The surface we were looking at was mostly helical, a mix of hydrophobic side chains, asparagines, threonines and charged residues, with a short stretch of loop beside it. It belonged to a STAS domain-containing protein from Bacilli, and the binder covering it was an antibody Fv.

The target sequence: MIKDTAFYTINVNSLKKEVEMEVSGTFTPEKAGAFIEEYTNKVNTINAADFTLRLDCRSLDVVTQQQIPELEKCYALYHESGFKKVVFEIHNNSIVKMQLNRLARKAGLTNVEISEV

The starting antibody: VH: DVQLQESGPSLVKPSQTLSLTCSVTGDSVGRGKWSWIRKFPGNRLEYMGYVFFFGDTYYNPSLKSRISITRDTSKNQYYLDLNSVTTEDTATYYCANLYKNYWGQGTLVTVSA VL: DIVLTQSPATLSVTPGNSVSLSCRASQSIENYLHWYQQKSHESPRLLIKAATMLMSGIPSRFSGSGSGTDFTLSINSVETEDFGMYFCQQFRKLPYTFGGGTKLEIK

Every structure and binding outcome here was a prediction, with no measured affinity behind it. Numbering ran sequentially along each chain, not by an antibody scheme. Antibody residues are always marked heavy or light, and all others are the target's.

At the outset, the heavy chain laid aromatic rings against Ile36, Val43, Lys73 and Leu77 and formed salt bridges with Glu80, while the light chain covered the stretch from Glu37 to Asn47. Each design was built on the best so far, the baseline, and compared with it.

## Design 1: heavy 99

We began in CDR-H3 with heavy p.Tyr99Gln, which was predicted to leave binding about the same. The tyrosine had rested against Val43, Asn44 and Ser81 and hydrogen-bonded to the Ser81 backbone, whereas glutamine only grazed Thr40 and Asn44. The contacts did not explain why that loss cost so little. The starting antibody remained the baseline.

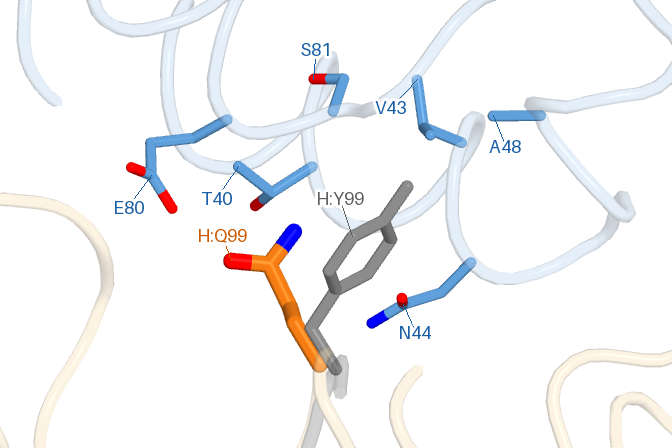
Heavy p.Tyr99Gln near Val43, Asn44 and Ser81, with the old side chain gray, the new one orange and target residues blue. These views use one predicted model apiece and draw its polar contacts as dashes; the text follows the consensus of the predictions, so the two can differ.

## Design 2: heavy 56

Heavy p.Asp56Val, in CDR-H2, was predicted to boost binding, and it entered the baseline. Neither side chain held a steady contact with the target, so there was no direct explanation. Elsewhere, light Tyr96 settled against Glu37, and light Arg92 lost its backbone hydrogen bond to Asn41. Possibly a small nonpolar group suited the neighborhood of Ile36 better than a carboxylate, which prefers water.

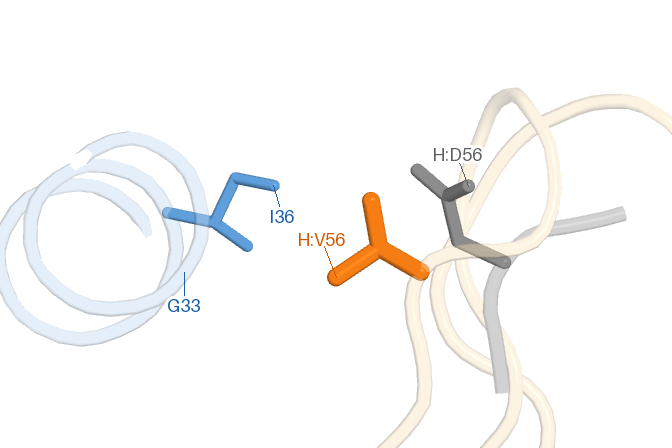
Heavy p.Asp56Val with the target's Gly33 and Ile36.

## Design 3: heavy 99

With heavy p.Tyr99Phe, predicted binding hardly moved, and the change was set aside. Removing the hydroxyl removed the hydrogen bond to Ser81, but the ring still met Val43, Asn44 and Ser81 and now reached Thr40 and Glu80. Heavy Phe53 also shifted from Ala76 to Lys73. The hydrogen bond appeared dispensable.

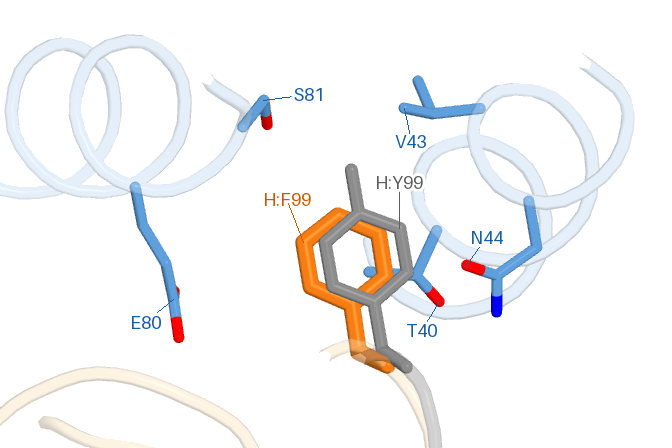
Heavy p.Tyr99Phe among Thr40, Val43, Asn44, Glu80 and Ser81.

## Design 4: light 53

Over in CDR-L2, light p.Met53Leu made no appreciable difference to predicted binding, so the baseline stood. Methionine had lain along Ile46 and Asn47 in the target's loop, and the shorter, branched leucine kept only Ile46. That suggested that reaching Asn47 added little.

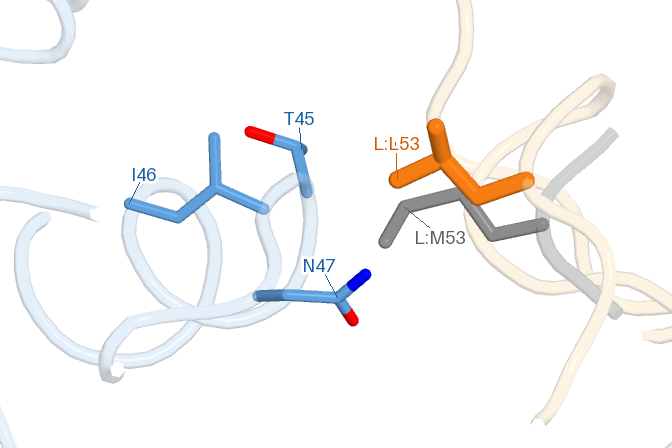
Light p.Met53Leu beside Thr45, Ile46 and Asn47.

## Design 5: heavy 99

Next came heavy p.Tyr99Leu, which was predicted to be neutral for binding and was not kept. Leucine touched Thr40 and Asn44, giving up the tyrosine's hold on Val43 and Ser81. In this background, the position seemed to tolerate amide, aliphatic and aromatic side chains alike.

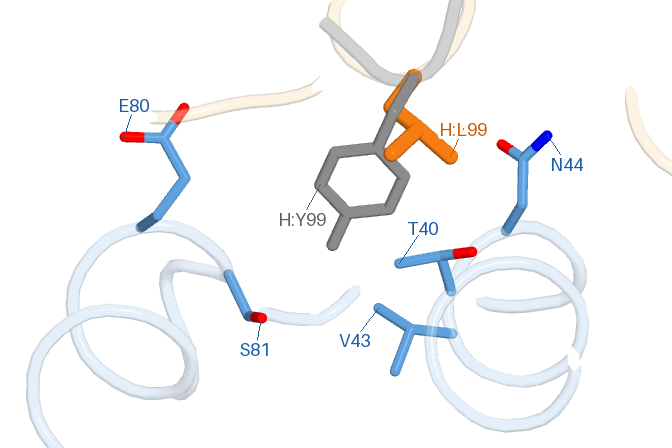
Heavy p.Tyr99Leu with Thr40, Val43, Asn44 and Ser81.

## Design 6: heavy 32 and 99, light 53

Together, heavy p.Gly32Ile, heavy p.Tyr99Phe and light p.Met53Leu were predicted to boost binding, and all three were carried forward. In CDR-H1, where glycine had made no steady contact, isoleucine reached Leu77. Heavy Phe99 lay against Thr40, Val43, Asn44 and Ser81, and light Leu53 against Ile46. Meanwhile heavy Phe53 moved from Ala76 to Lys73, and light His34 and light Lys49 let go of Asn44.

The other two changes had each been neutral alone, which made the isoleucine's hydrophobic contact a plausible explanation. It was never tried by itself, however, so the gain belonged to the combination.

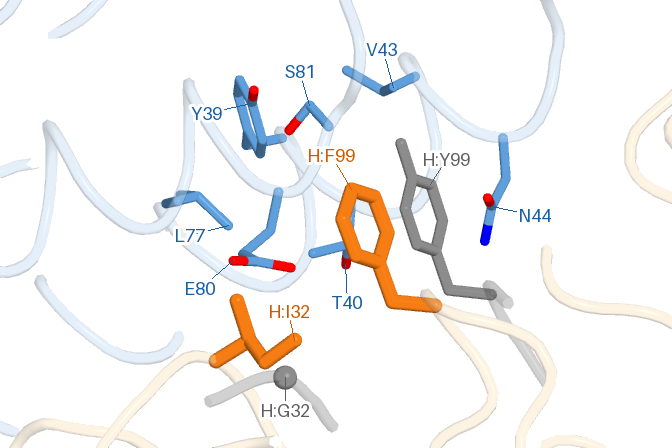
Heavy p.Tyr99Phe and heavy p.Gly32Ile with Thr40, Val43, Leu77 and Ser81.

## Design 7: heavy 54, light 94 and 96

This design paired heavy p.Phe54Leu in CDR-H2 with light p.Leu94Tyr and light p.Tyr96Leu in CDR-L3; it was predicted to diminish binding and was dropped. Heavy 54 traded Ala32 and Glu70 for Lys73, while light 94 stayed on Glu37. Light Tyr96 had hydrogen-bonded to Glu37 and Asn41, but leucine, with no polar group, made no lasting contact. The salt bridge from heavy Lys33 to Glu37 went too. Losing that polar network was a likely cause, though the changes were not separated.

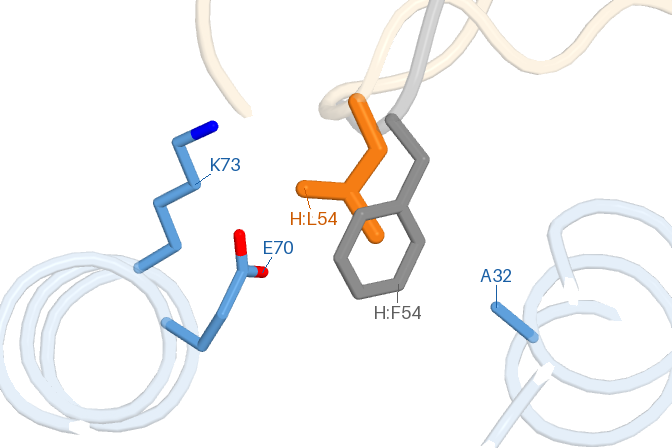
Heavy p.Phe54Leu near Ala32, Glu70 and Lys73.

## Design 8: light 53

Light p.Leu53Asp was predicted to diminish binding, so leucine stayed. It had nestled against Ile46, whereas aspartate merely brushed Thr45. A short, charged side chain probably could not cover that hydrophobic spot as both leucine and methionine had.

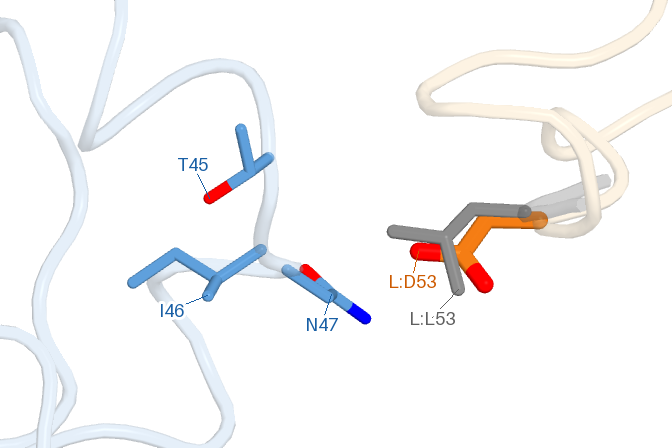
Light p.Leu53Asp beside Thr45, Ile46 and Asn47.

## Design 9: heavy 53 and 99, light 53

When heavy p.Phe53Pro was combined with heavy p.Phe99Tyr and light p.Leu53Met, predicted binding diminished, and the baseline held. The CDR-H2 phenylalanine had leaned on Ile36 and Lys73, and proline engaged neither. Heavy Tyr99 touched Thr40 and Asn44 and hydrogen-bonded to Ser81 but lost Val43, while light Met53 regained Asn47. Because those two exchanges had earlier been neutral in the opposite direction, suspicion fell on proline, which both removed an aromatic ring and restricted the backbone.

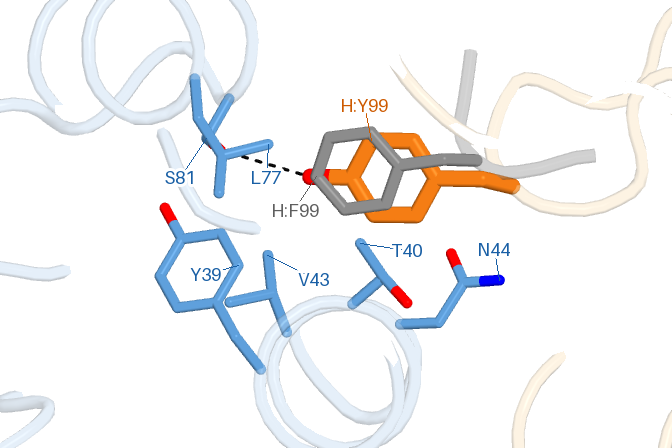
Heavy p.Phe99Tyr among Thr40, Val43, Asn44 and Ser81.

## Design 10: light 91

For light p.Phe91Ser, in CDR-L3, the prediction was diminished binding, and the change was discarded. The backbone hydrogen bond to Asn41 survived, but the ring's packing across Asn41, Asn44 and Thr45 disappeared. Light Tyr96 also lost its bond to Asn41, and light Lys49 replaced heavy Phe99 against Asn44. Polar residues offer packing surface too, and serine was presumably too small to use it.

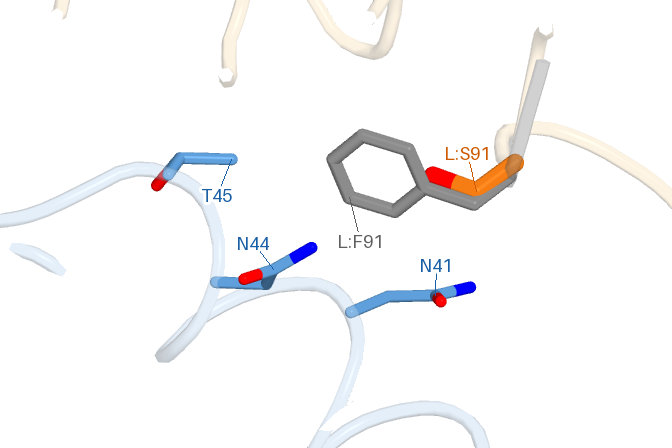
Light p.Phe91Ser with Asn41, Asn44 and Thr45.

## Design 11: heavy 99, light 32 and 94

Heavy p.Phe99Trp, light p.Tyr32Lys and light p.Leu94Gln were jointly predicted to diminish binding, and none was retained. Yet tryptophan kept the phenylalanine's partners and added Tyr39. The lysine, in CDR-L1, still touched Asn41 and Thr45 and gained a hydrogen bond to Asn41, while the glutamine added one to Glu37. Asn41 also exchanged its bond with light Tyr96 for one with the light Arg92 backbone.

These contacts did not readily explain the result. Perhaps immobilizing flexible polar groups and stripping their water cost more than the new bonds returned.

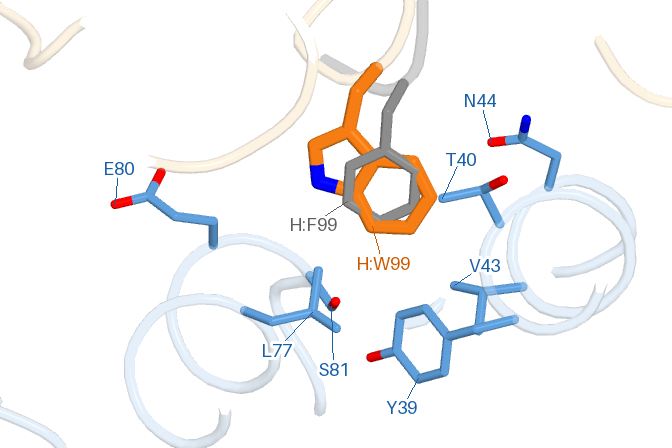
Heavy p.Phe99Trp with Tyr39, Thr40, Val43, Asn44 and Ser81.

## Design 12: light 91

Light p.Phe91Ile was predicted to diminish binding, leaving the baseline as it was. Like serine, isoleucine preserved the backbone bond to Asn41 but lost the packing on Asn41, Asn44 and Thr45, and light Lys49 again moved onto Asn44. Hydrophobicity alone seemed insufficient here; the reach and flat face of the ring probably mattered.

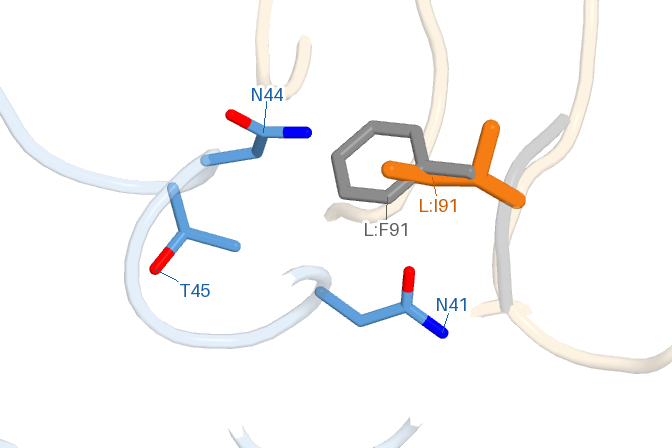
Light p.Phe91Ile near Asn41, Asn44 and Thr45.

## Design 13: heavy 32 and 99, light 53

Here heavy p.Ile32Gly and heavy p.Phe99Tyr came with light p.Leu53Gln, a set that was predicted to diminish binding and went no further. Glycine lost Leu77 and scarcely reached Glu80, and tyrosine held only Val43 and Asn44. Glutamine swapped the Ile46 contact for a hydrogen bond to the Thr45 backbone. Contacts returning elsewhere, including the bond from light His34 to Asn44, apparently did not compensate. The result fitted a preference for covering the target's hydrophobic residues, without singling out one change.

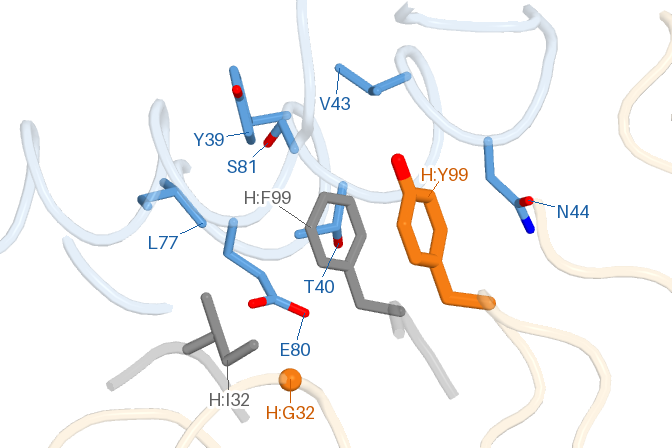
Heavy p.Phe99Tyr and heavy p.Ile32Gly with Val43, Asn44, Leu77 and Glu80.

## Design 14: heavy 53

Predicted binding held steady with heavy p.Phe53Trp, which was not adopted. The larger ring kept Lys73 and exchanged Ile36 for Cys74, while heavy Lys33 picked up Ile36. The extra bulk seemed to redistribute contacts without net benefit.

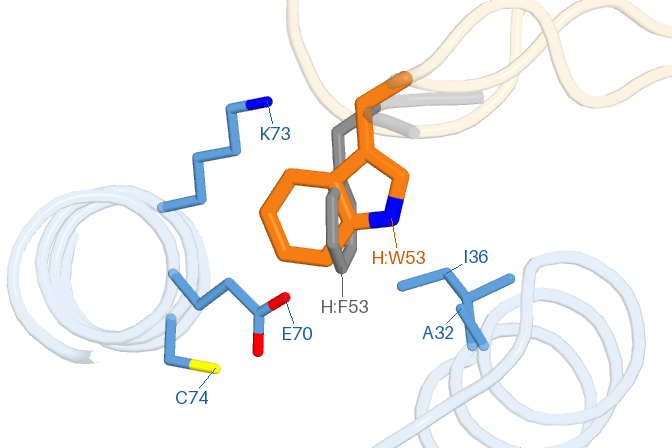
Heavy p.Phe53Trp near Ile36, Lys73 and Cys74.

## Design 15: heavy 53

Going smaller, heavy p.Phe53Leu left predicted binding essentially unchanged, and phenylalanine remained. Leucine gave up Ile36 but still lay against Lys73. All three tolerated residues touched that lysine and proline had not, so nonpolar contact there may have mattered more than aromatic character.

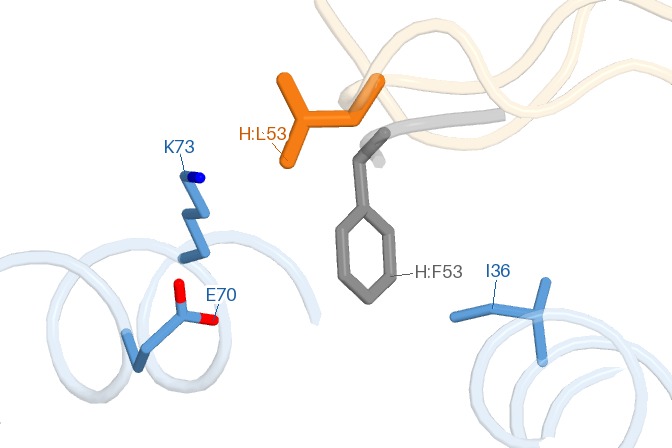
Heavy p.Phe53Leu with Ile36, Glu70 and Lys73.

## Design 16: heavy 53, light 53 and 94

The combination of heavy p.Phe53Leu, light p.Leu53Met and light p.Leu94Val was predicted to bind about as well as the baseline, which it did not replace. Heavy Leu53 again held only Lys73, light Met53 spanned Ile46 and Asn47, and light Val94 kept Glu37. Heavy Val56 took up the contact with Ile36. These positions appeared to accept modest swaps among hydrophobic side chains.

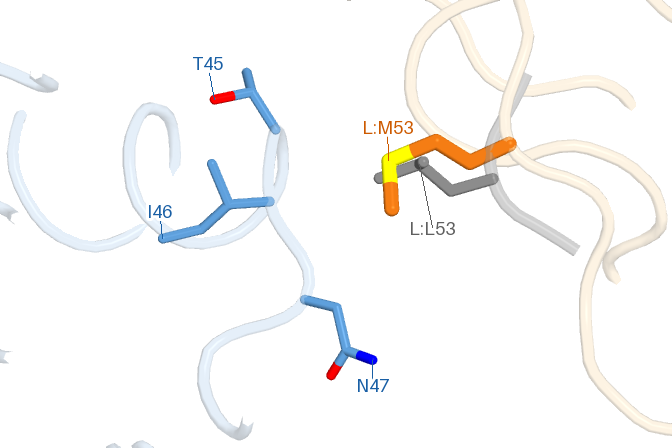
Light p.Leu53Met beside Thr45, Ile46 and Asn47.

## Design 17: heavy 33

In CDR-H1, heavy p.Lys33Ile was predicted to boost binding, giving us a new baseline. Lysine had made a salt bridge with Glu37 and a hydrogen bond to Thr40, whereas isoleucine only skimmed Ile36, so its own contacts did not explain the gain. Around it, heavy Val56 met Ile36, heavy Phe99 exchanged Asn44 for Tyr39, light Lys49 reached Asn44, and light Tyr96 lost its hydrogen bond to Glu37.

One reading was that the lysine's partners had never repaid the cost of partly burying its charge. Another was that isoleucine let its neighbors fit better.

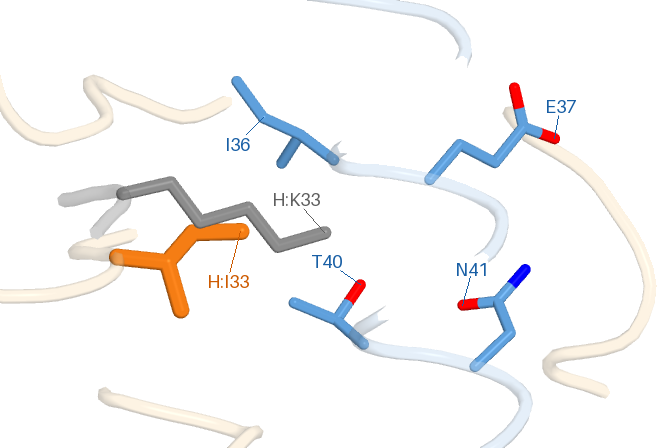
Heavy p.Lys33Ile with Ile36, Glu37, Thr40 and Asn41.

## Design 18: heavy 31, light 31 and 50

Heavy p.Arg31His, light p.Asn31Asp and light p.Ala50Met together were predicted to diminish binding sharply, and they were rejected. Beforehand, heavy Arg31 in CDR-H1 had lain against Glu80 in a salt bridge, light Asn31 in CDR-L1 had grazed Thr45, and light Ala50 in CDR-L2 had sat against that threonine. Afterward, the antibody could not be placed reliably on the target, leaving no new contacts to interpret. A lost salt bridge, an added negative charge or crowding by methionine could each have contributed.

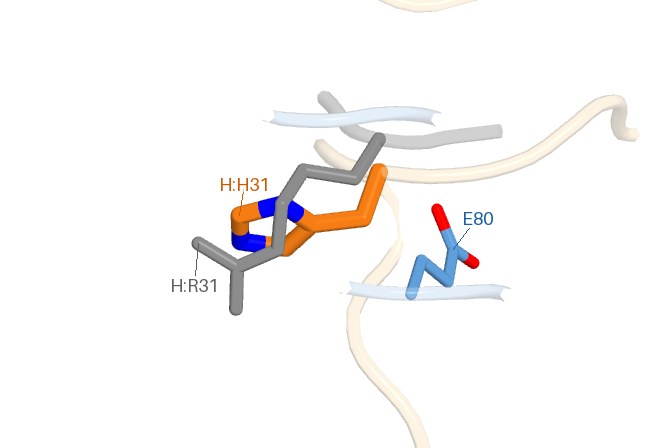
Heavy p.Arg31His with the target's Glu80.

## The resulting antibody and its target

Design 17 was the best overall, predicted to bind far better than the starting antibody, with a confidently modelled interface. It carried heavy p.Gly32Ile, heavy p.Lys33Ile, heavy p.Asp56Val, heavy p.Tyr99Phe and light p.Met53Leu.

Its sequence: VH: DVQLQESGPSLVKPSQTLSLTCSVTGDSVGRIIWSWIRKFPGNRLEYMGYVFFFGVTYYNPSLKSRISITRDTSKNQYYLDLNSVTTEDTATYYCANLFKNYWGQGTLVTVSA VL: DIVLTQSPATLSVTPGNSVSLSCRASQSIENYLHWYQQKSHESPRLLIKAATLLMSGIPSRFSGSGSGTDFTLSINSVETEDFGMYFCQQFRKLPYTFGGGTKLEIK

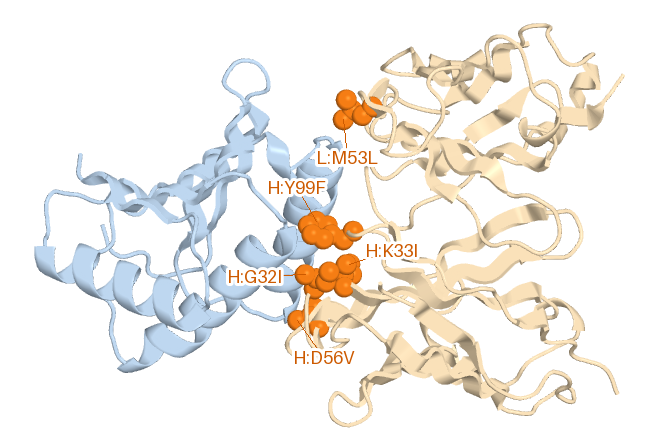
The whole final complex, with the target pale blue, the antibody pale orange and side chains that differ from the start as orange spheres.

So what did this target want? On the light chain, the predictions favored an aromatic ring at light 91 across Asn41, Asn44 and Thr45, and leucine or methionine at light 53 against Ile46. Less directly, they supported keeping light Tyr96 and light Tyr32 around Asn41.

On the heavy chain, they favored branched hydrophobic residues over the original charges at heavy 33 and 56, near Ile36. Isoleucine at heavy 32, which ended up against Glu80, was favored as part of a combination. Heavy 53 accepted several sizeable nonpolar side chains against Lys73, and heavy 99 was more tolerant than its contacts suggested. Heavy Arg31 and heavy Lys100 formed salt bridges with Glu80 in both the starting and final antibodies, though neither was tested alone.

The predictions argued against aspartate at light 53 and smaller side chains at light 91 and, from combined changes only, cautioned against proline at heavy 53 and bulk at light 50. Overall, they favored well-fitted nonpolar side chains over extra hydrogen bonds from flexible polar ones.